# Designing a minibinder for the rhodanese domain-containing protein CG4456

The target, from CG4456 of Endopterygota: MIGAKVLKYDRCAAPKSLTKATRLMEYSNAWPSFVKHYCSVINDIEIVSYEYIKQLKNRPNILLIDVREPQELKETGQIPSSINIPLGQIANELGPNVDRDTFKAKYGREKPEKNSEIIFHCRIGKRSQNAAELARTLGFQNTKNYLGSWLEWAEKEGLPK

The starting binder: DLYEEALKLASSQGMSKEAFEAVVENLLKRDMKDPKSLSKEIRRELIIIFLAHRFENILNDKKD

This is the structural model for those sequences.
């Protein structure tokens, strides 16, 4: 619910210029259920706790992805066992352009299957919400957001924010 | 036009054309089975509009 409060409704709303840009939207009676259908793809992103993240060392089949830019990781460090894929590269790296062997060579982890559990985090949880939703549009069915993200992790671990 | 506008937004965040097309095709695959209301071409255009809005939001969120 917390992630939904942040940006859920704005993210599902049509663009302000939609009626002007979508001349084929003359079938306007279908648009509300169309938007609701596709927004349901991203509506149920589960929020996970710091304690859940602490347990990931015992769950090697769960992939934790830090979507911050690499310079941010250089400045603060990263959560153990996480891999770094910047938000702008999520669709490229999880999509069909990067095969399993390439992903494994690059990240040292198996490329996730569509039903694999994938957790995203960033600095404050906004970019990672976007990443989890984007992965859903690629067909990954079990994406989650560590909403506390680096700020919470750093506070609880005594690390730089 | 609309396709190119959405692709431009996707590209501005670093997404390749191939990745953008994979998202479109996956959403088409998930589409509702309602053959009376919407052709595949119309559904594809609606998906592109939906994605353009998503990409605008992603660009705004990269600033935090």
């Amino acid at each position: 619910m917390i992630g939904a409060k942040v940006l859920k409704y704005d993210r599902c709303a049509a663009p302000k210029s939609l009626t002007k840009a979508t001349r084929l939207m003359e079938y306007s009676n279908a648009w509300p259920s169309f938007v609701k259908h596709y927004c349901s793809v991203i509506n149920d992103i589960e929020i996970v706790s710091y304690e859940y993240i602490k347990q990931l060392k015992n769950r090697p089949n769960i992939l934790l992805i830090d979507v911050r830019e690499p310079q941010e990781l250089k400045e603060t460090g990263q959560i153990p066992s996480s891999i770094n894929i910047p938000l702008g590269q999520i669709a490229n790296e999880l999509g069909p352009n990067v095969d399993r062997d390439t992903f494994k060579a690059k990240y040292g982890r198996e490329k996730p299957e569509k039903n694999s559990e994938i957790i995203f985090h960033c600095r404050i949880g906004k970019r990672s919400q976007n990443a989890a939703e984007l992965a859903r549009t690629l067909g990954f069915q079990n994406t989650k957001n560590y909403l506390g993200s680096w700020l919470e992790w750093a506070e609880k671990e005594g690390l730089p924010k | 036009d609309l396709y190119e506008e959405a692709l431009k937004l996707a590209s501005s965040q670093g997404m390749s054309k191939e990745a953008f097309e994979a998202v479109v095709e996956n959403l088409l695959k998930r589409d509702m089975k309602d053959p009376k209301s919407l052709s595949k071409e119309i559904r594809r255009e609606l998906i592109i509009i939906f994605l353009a809005h998503r990409f605008e939001n992603i660009l705004n969120d990269k600033k935090d």

All structures and outcomes here come from a structural model, so they are plausible predictions that no experiment has verified.

## The third helix, the tail and the first loop

In round 1, p.Ile42Met would probably compromise binding. Position 42, in the binder's third helix, rests against target Tyr27 with either side chain. Binder Phe50 and Arg54 pick up contacts, but the loop residues Gly14 and Ser16 lose their backbone hydrogen bonds in the region of target Gln89 and Asn92. The longer methionine may shift how the whole binder sits. The starting design remains the current lead.

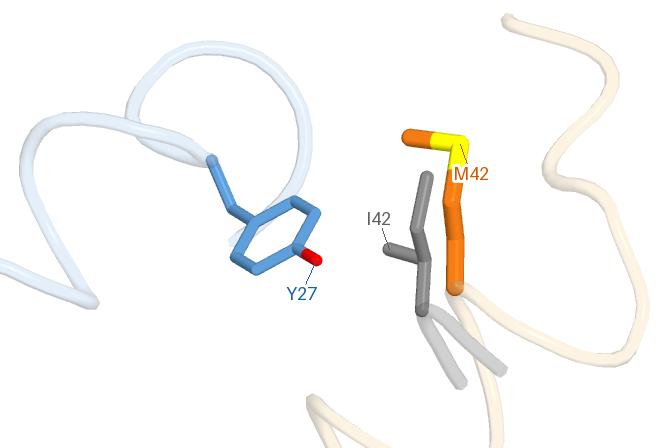
The change p.Ile42Met beside target Tyr27, with the old side chain in gray, the new one in orange and target residues in blue. Each close-up shows one of several predicted models, with close polar atoms joined by dashes; some don't hold up in repeat predictions, and the text doesn't count them.

Round 2 checks p.Asp64Asn, which looks like a large downgrade in predicted binding. Asp64, the binder's last residue, lies against target Lys126. With asparagine, the model cannot place the binder reliably. Losing a negative charge beside a lysine is a possible cause, though there are no new contacts to test that idea against.

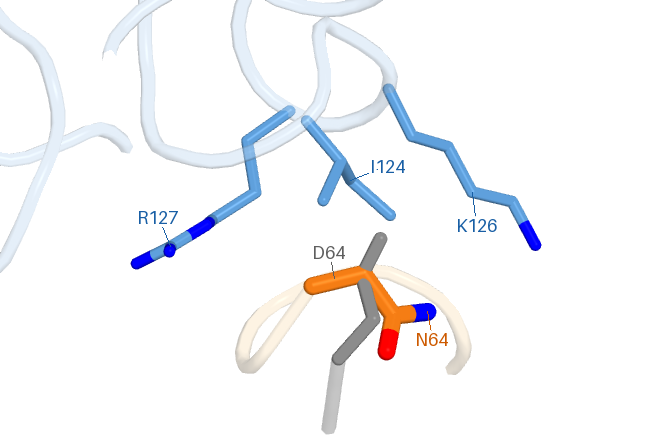
The change p.Asp64Asn with target Ile124, Lys126 and Arg127.

With p.Ala22Leu + p.Asp61Gln in round 3, the binder is predicted to bind far less readily. Binder Ala22, in the second helix, touches target Pro96, while Asp61, in the third, forms a salt bridge with target Arg11 and a hydrogen bond with Asn130. The variant has no dependable docked position. Leucine may crowd the proline and glutamine cannot form a salt bridge, but the two effects cannot be separated.

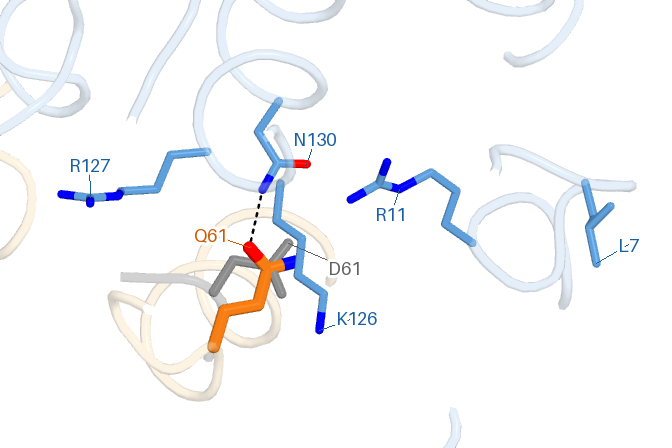
The change p.Asp61Gln with target Arg11, Lys126, Arg127 and Asn130.

Round 4 makes p.Ser16Asn, and binding would probably suffer. In the binder's first loop, Ser16 hydrogen-bonds to target Asn92 through its backbone and to Asn92 and Asn97 through its hydroxyl. The variant's placement is uncertain. Asparagine is also polar, but its longer amide may not reproduce the geometry of a short hydroxyl. The starting design is still the current lead.

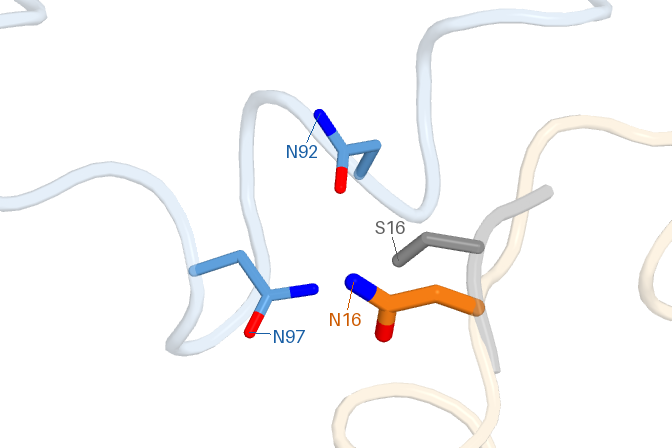
The change p.Ser16Asn with target Asn92 and Asn97.

## The face opposite target Tyr27 and Trp31

In round 5, p.Ile42Leu looks like an upgrade in computed binding. Binder Leu42 meets target Tyr27 just as isoleucine does. Elsewhere, binder Phe50 loses touch with target Tyr38, and His53 with Ala13 and Ala14, so the contacts do not explain the gain. Leucine generally suits a helix better than isoleucine, but so does methionine, which fares worse here, so side-chain shape probably matters too. This design becomes the current lead.

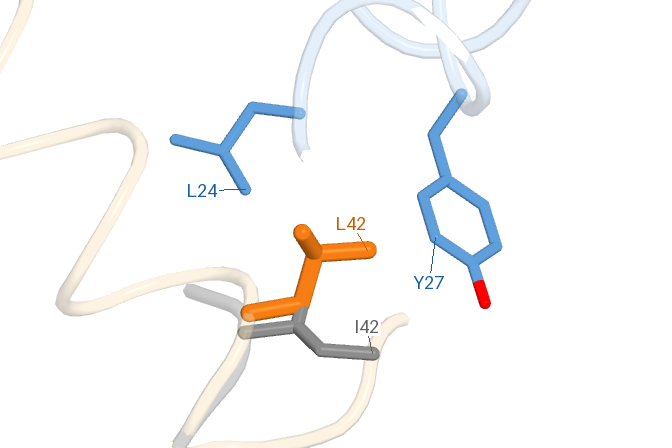
The change p.Ile42Leu with target Leu24 and Tyr27.

After p.Leu46Met in round 6, the binder is expected to bind more readily. One helical turn beyond position 42, binder Leu46 touches target Trp31 and Phe34. Methionine keeps both and also reaches Tyr27 and Ala30. Its flexible, sulfur-containing chain plausibly fits this broad aromatic patch better. Binder Arg43 gains a hydrogen bond to target Tyr38 as Leu27 loses its backbone bond to that residue. Met46 joins Leu42 in the current lead.

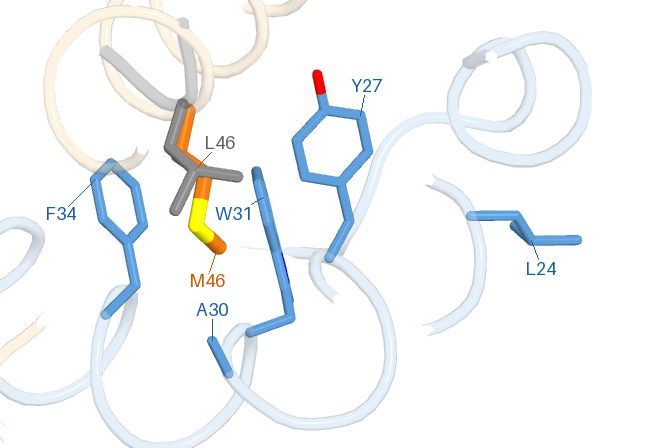
The change p.Leu46Met with target Tyr27, Ala30, Trp31 and Phe34.

## Around target Asn92 and Tyr38

Round 7 combines p.Ala19Ile + p.Arg43Val, which would probably weaken binding severely. Binder Ala19, in the second helix, sits snugly against target Ala91 and Asn92, whereas the larger isoleucine only grazes that area. Valine at binder position 43 replaces the hydrogen bond to target Tyr38 with a nonpolar contact. The backbone bonds from binder Gly14 and Ser16 also disappear. Either change could be responsible.

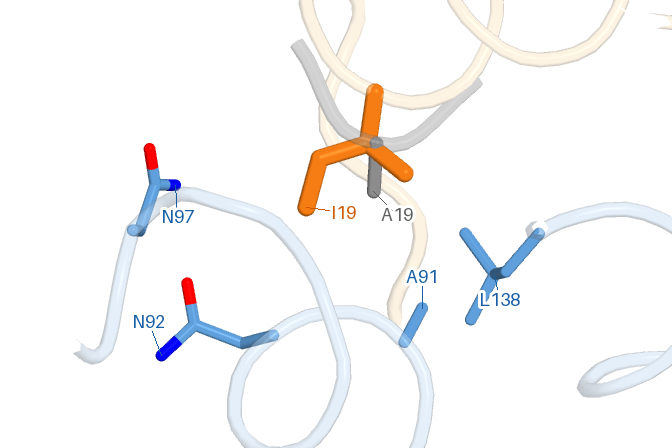
The change p.Ala19Ile with target Ala91, Asn92, Asn97 and Leu138.

Round 8 checks p.Leu2Phe + p.Arg30Tyr, and the prediction is a large downgrade. Binder Leu2, in the first helix, only brushes target Tyr27, and phenylalanine finds no lasting partner. Binder Arg30, in the loop after the second helix, hydrogen-bonds to target His37, Tyr38 and Ser40 and leans on Val41. Tyrosine retains only a backbone bond to His37 and the Val41 contact. Binder Gly14 again loses its bonds. The thinner network at position 30 is a reasonable suspect, although Phe2 could disturb the binder's own fold.

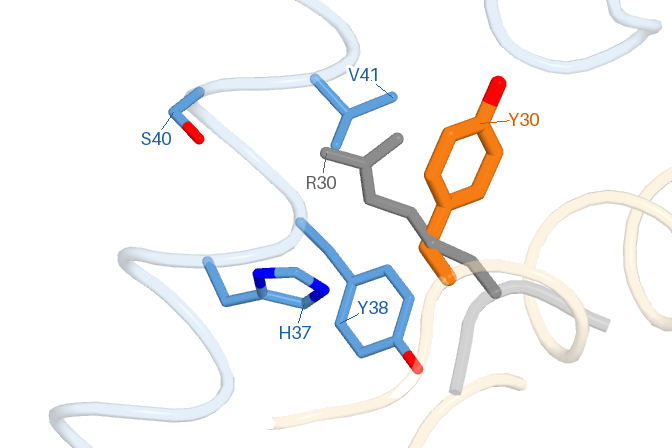
The change p.Arg30Tyr with target His37, Tyr38, Ser40 and Val41.

With p.Arg43Ile alone in round 9, the modelled binder binds far less readily. Like valine, isoleucine touches target Tyr38 without hydrogen-bonding to it, and the backbone bonds of binder Gly14 and Ser16 vanish. Replacing Arg43 is therefore enough to do this damage. A short, branched, nonpolar side chain here may alter the binder's seating, with effects that reach the distant loop. The current lead still carries only Leu42 and Met46.

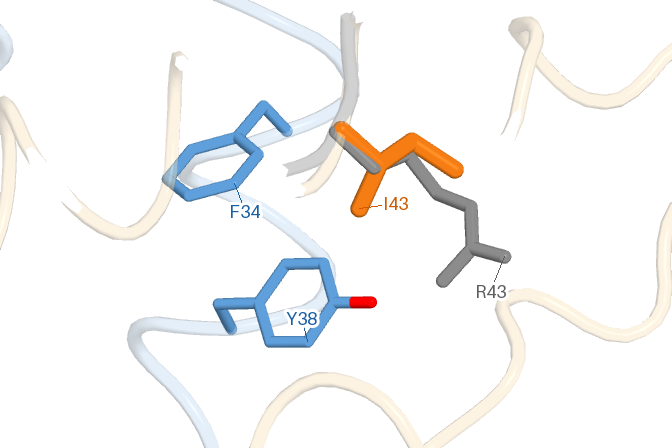
The change p.Arg43Ile with target Phe34 and Tyr38.

## Loops and the edges of the interface

In round 10, p.Gly14Ala + p.Glu41Asp would probably be very damaging to binding. Binder Gly14 offers its backbone to target Gln89 and Asn92, while Glu41, in the third helix, makes only glancing contact with target Arg23. The model finds no trustworthy arrangement for the variant. Alanine may restrict a loop shape that glycine allows, and aspartate shortens the acid's reach, but neither is tested alone.

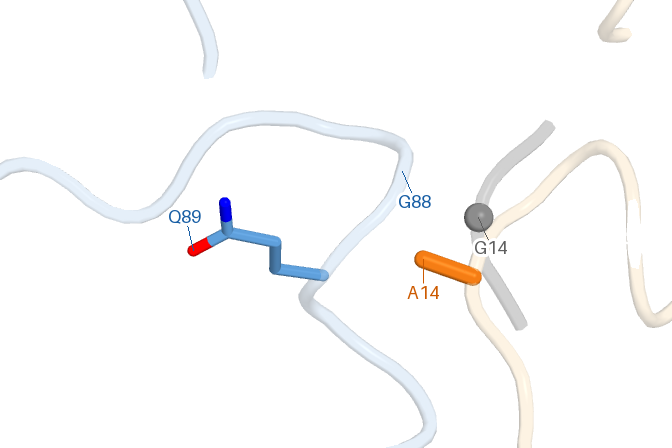
The change p.Gly14Ala with target Gly88 and Gln89.

Round 11 checks p.Asp64Gln, which looks like a steep drop in predicted binding. In the current lead, binder Asp64 has no consistent partner, and glutamine merely skims target Ile124 and Arg127. These contacts hardly account for so large an effect. Both amides tried here remove a negative charge, however, which suggests an attraction to the basic patch around target Lys126 and Arg127.

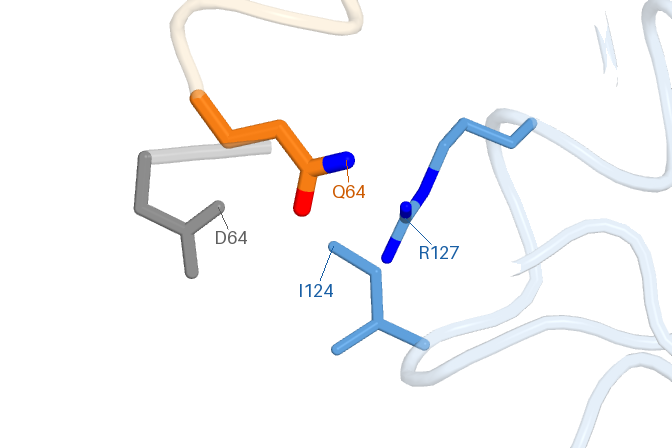
The change p.Asp64Gln with target Ile124 and Arg127, the old binder being overlaid on the new pose.

Given p.Ala22Pro + p.Asn26Val in round 12, the binder is expected to bind much less readily. Both positions lie in its second helix, where Ala22 touches target Pro96, and Asn26 hydrogen-bonds to the backbone of target Thr137 while resting on Leu138. No reliable complex emerges. Proline tends to break a helix and valine has no side-chain hydrogen-bond donor, so both changes are plausible causes.

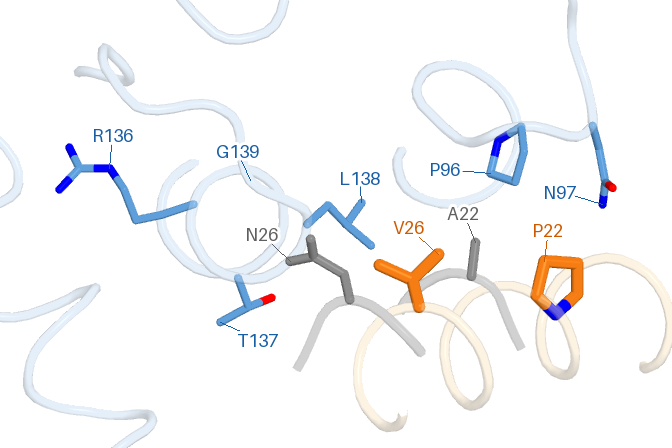
The changes p.Ala22Pro + p.Asn26Val with target Pro96, Thr137, Leu138 and their neighbors.

Round 13 makes p.Arg30His + p.Ile58Leu, and binding would probably fall sharply. Binder His30 keeps the backbone bonds to target His37 and Tyr38 and the Val41 contact, but lacks arginine's side-chain bonds to Ser40 and the His37 backbone. In the third helix, Leu58 keeps isoleucine's contact with target Asn130 but loses Leu87. The Gly14 bonds go as well. Both ring replacements for Arg30 accompany large losses, though each comes with a second change. The current lead stays as it is.

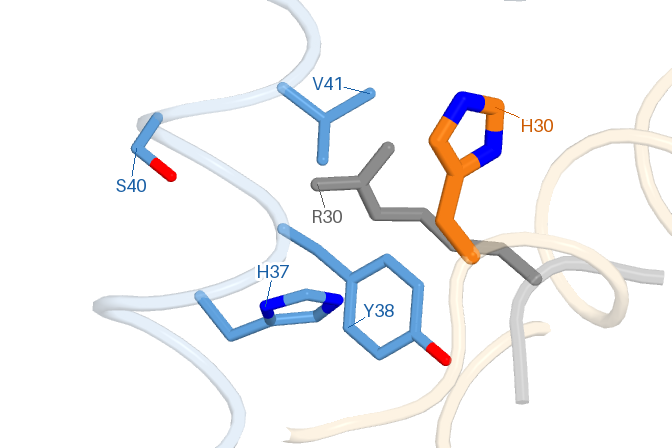
The change p.Arg30His with target His37, Tyr38, Ser40 and Val41.

## Along the second and third helices

In round 14, p.Val23Ile + p.Asn57Arg looks like an upgrade in modelled binding. Binder Ile23 touches target Thr137 and Leu138, as valine does, with a little more nonpolar bulk. Binder Asn57 scarcely reaches target Asp10, whereas arginine forms a salt bridge with it and a hydrogen bond to its backbone. Arg57 also lies against target Arg11, despite their like charges. The salt bridge is the more visible gain, but the improvement belongs to the pair. Both changes enter the current lead.

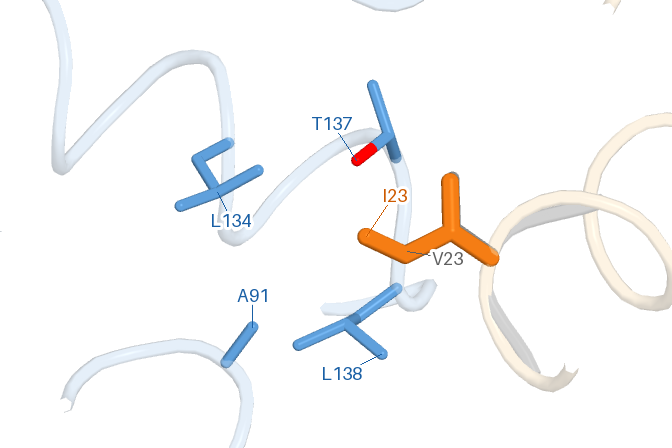
The change p.Val23Ile with target Ala91, Leu134, Thr137 and Leu138.

With p.Phe50Leu + p.Ala52Ile in round 15, the binder is predicted to bind about as before. Binder Phe50 touches target Phe34, and leucine adds Trp31 and Tyr38. Position 52 stays clear of the target with either residue. Meanwhile, binder Arg30 loses its bonds to target Tyr38 and Ser40, and Arg43 its bond to Tyr38. Gains and losses may cancel, and the pair is not kept.

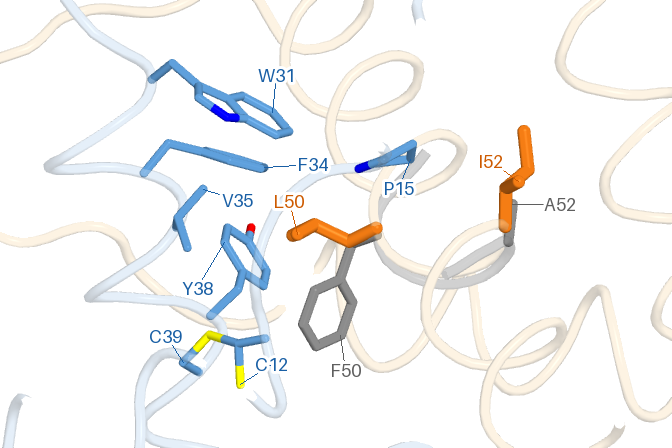
The changes p.Phe50Leu + p.Ala52Ile with target Trp31, Phe34, Tyr38 and nearby residues.

Round 16 makes p.Leu38Tyr, which would probably leave binding about the same. In the loop before the binder's third helix, tyrosine keeps leucine's contact with target Ala30 and adds a hydrogen bond to Ser33. Binder Arg43 again loses its bond to target Tyr38 without a net penalty, so that bond alone is unlikely to explain round 9. The current lead keeps Leu38.

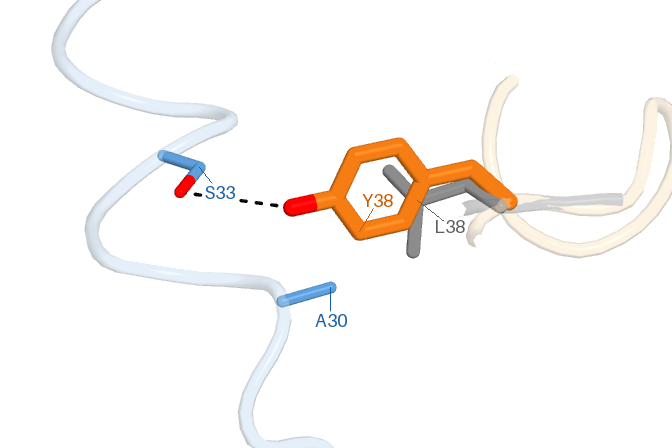
The change p.Leu38Tyr with target Ala30 and Ser33.

Round 17 checks p.Ser16Asn + p.Ala19Gly, a downgrade in predicted binding. Binder Asn16 keeps the backbone bond to target Asn92, but its side chain only touches that residue, where serine's hydrogen-bonds to it. Gly19 lacks the methyl group that rests on target Ala91 and may also loosen the helix. The result agrees with round 4, although glycine's share is unknown. Neither change is kept.

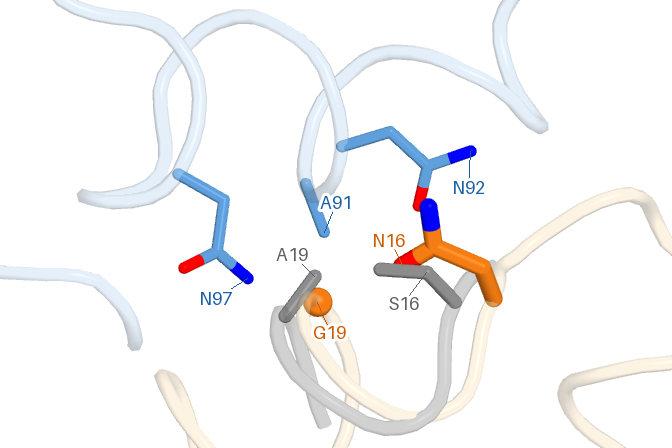
The changes p.Ser16Asn + p.Ala19Gly with target Ala91, Asn92 and Asn97.

After p.Asn26His in round 18, the binder is expected to bind less readily. Binder His26 touches target Leu138 and Gly139 but gives up asparagine's hydrogen bond to the Thr137 backbone. A small amide seems better suited than a ring to this end of a target helix, which also fits the result with valine in round 12. Asn26 stays.

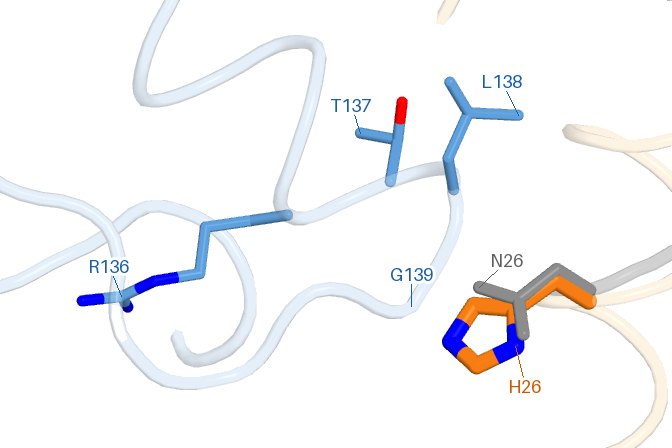
The change p.Asn26His with target Arg136, Thr137, Leu138 and Gly139.

## What the target asks of a binder

The best design is the lead from round 14, carrying p.Val23Ile + p.Ile42Leu + p.Leu46Met + p.Asn57Arg. It is predicted to bind far better than the starting design, and its interface is modelled with confidence.

Its sequence: DLYEEALKLASSQGMSKEAFEAIVENLLKRDMKDPKSLSKELRREMIIIFLAHRFERILNDKKD

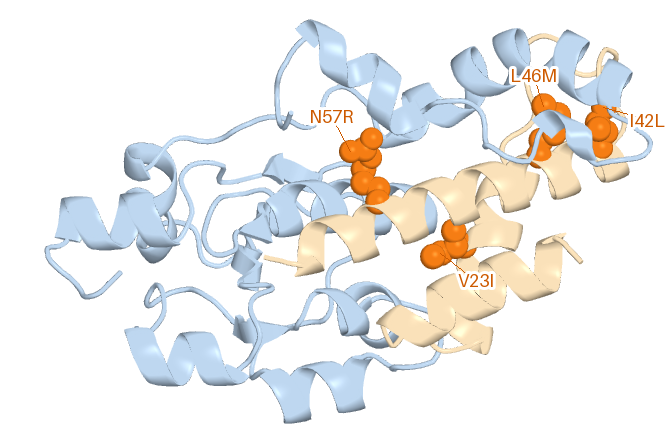
The whole final complex, with the target in pale blue, the binder in pale orange and the side chains that differ from the start as orange spheres.

The predictions favor a nonpolar face on the binder's third helix against target Tyr27, Trp31 and Phe34. Leucine suits position 42, where methionine does poorly, and methionine suits position 46. Position 50 appears to accept phenylalanine or leucine. Short, branched side chains are best avoided in place of Arg43.

Further along, the predictions favor matched charges. Binder Arg57 pairs with target Asp10, Arg54 with Glu133, and both Asp61 and Asp64 with Lys126 in the final model. Neutral amides at position 64 are costly.

On the other side, they favor binder Gly14 and Ser16 against target Gln89 and Asn92, since every variant seen to lose the Gly14 bonds fares worse. Asn26 is preferred for its bond to the target Thr137 backbone. On the weaker evidence of paired changes, they also favor alanine at binder positions 19 and 22, isoleucine at 23 against target Thr137 and Leu138, and arginine over a ring at 30, beside target His37 and Ser40.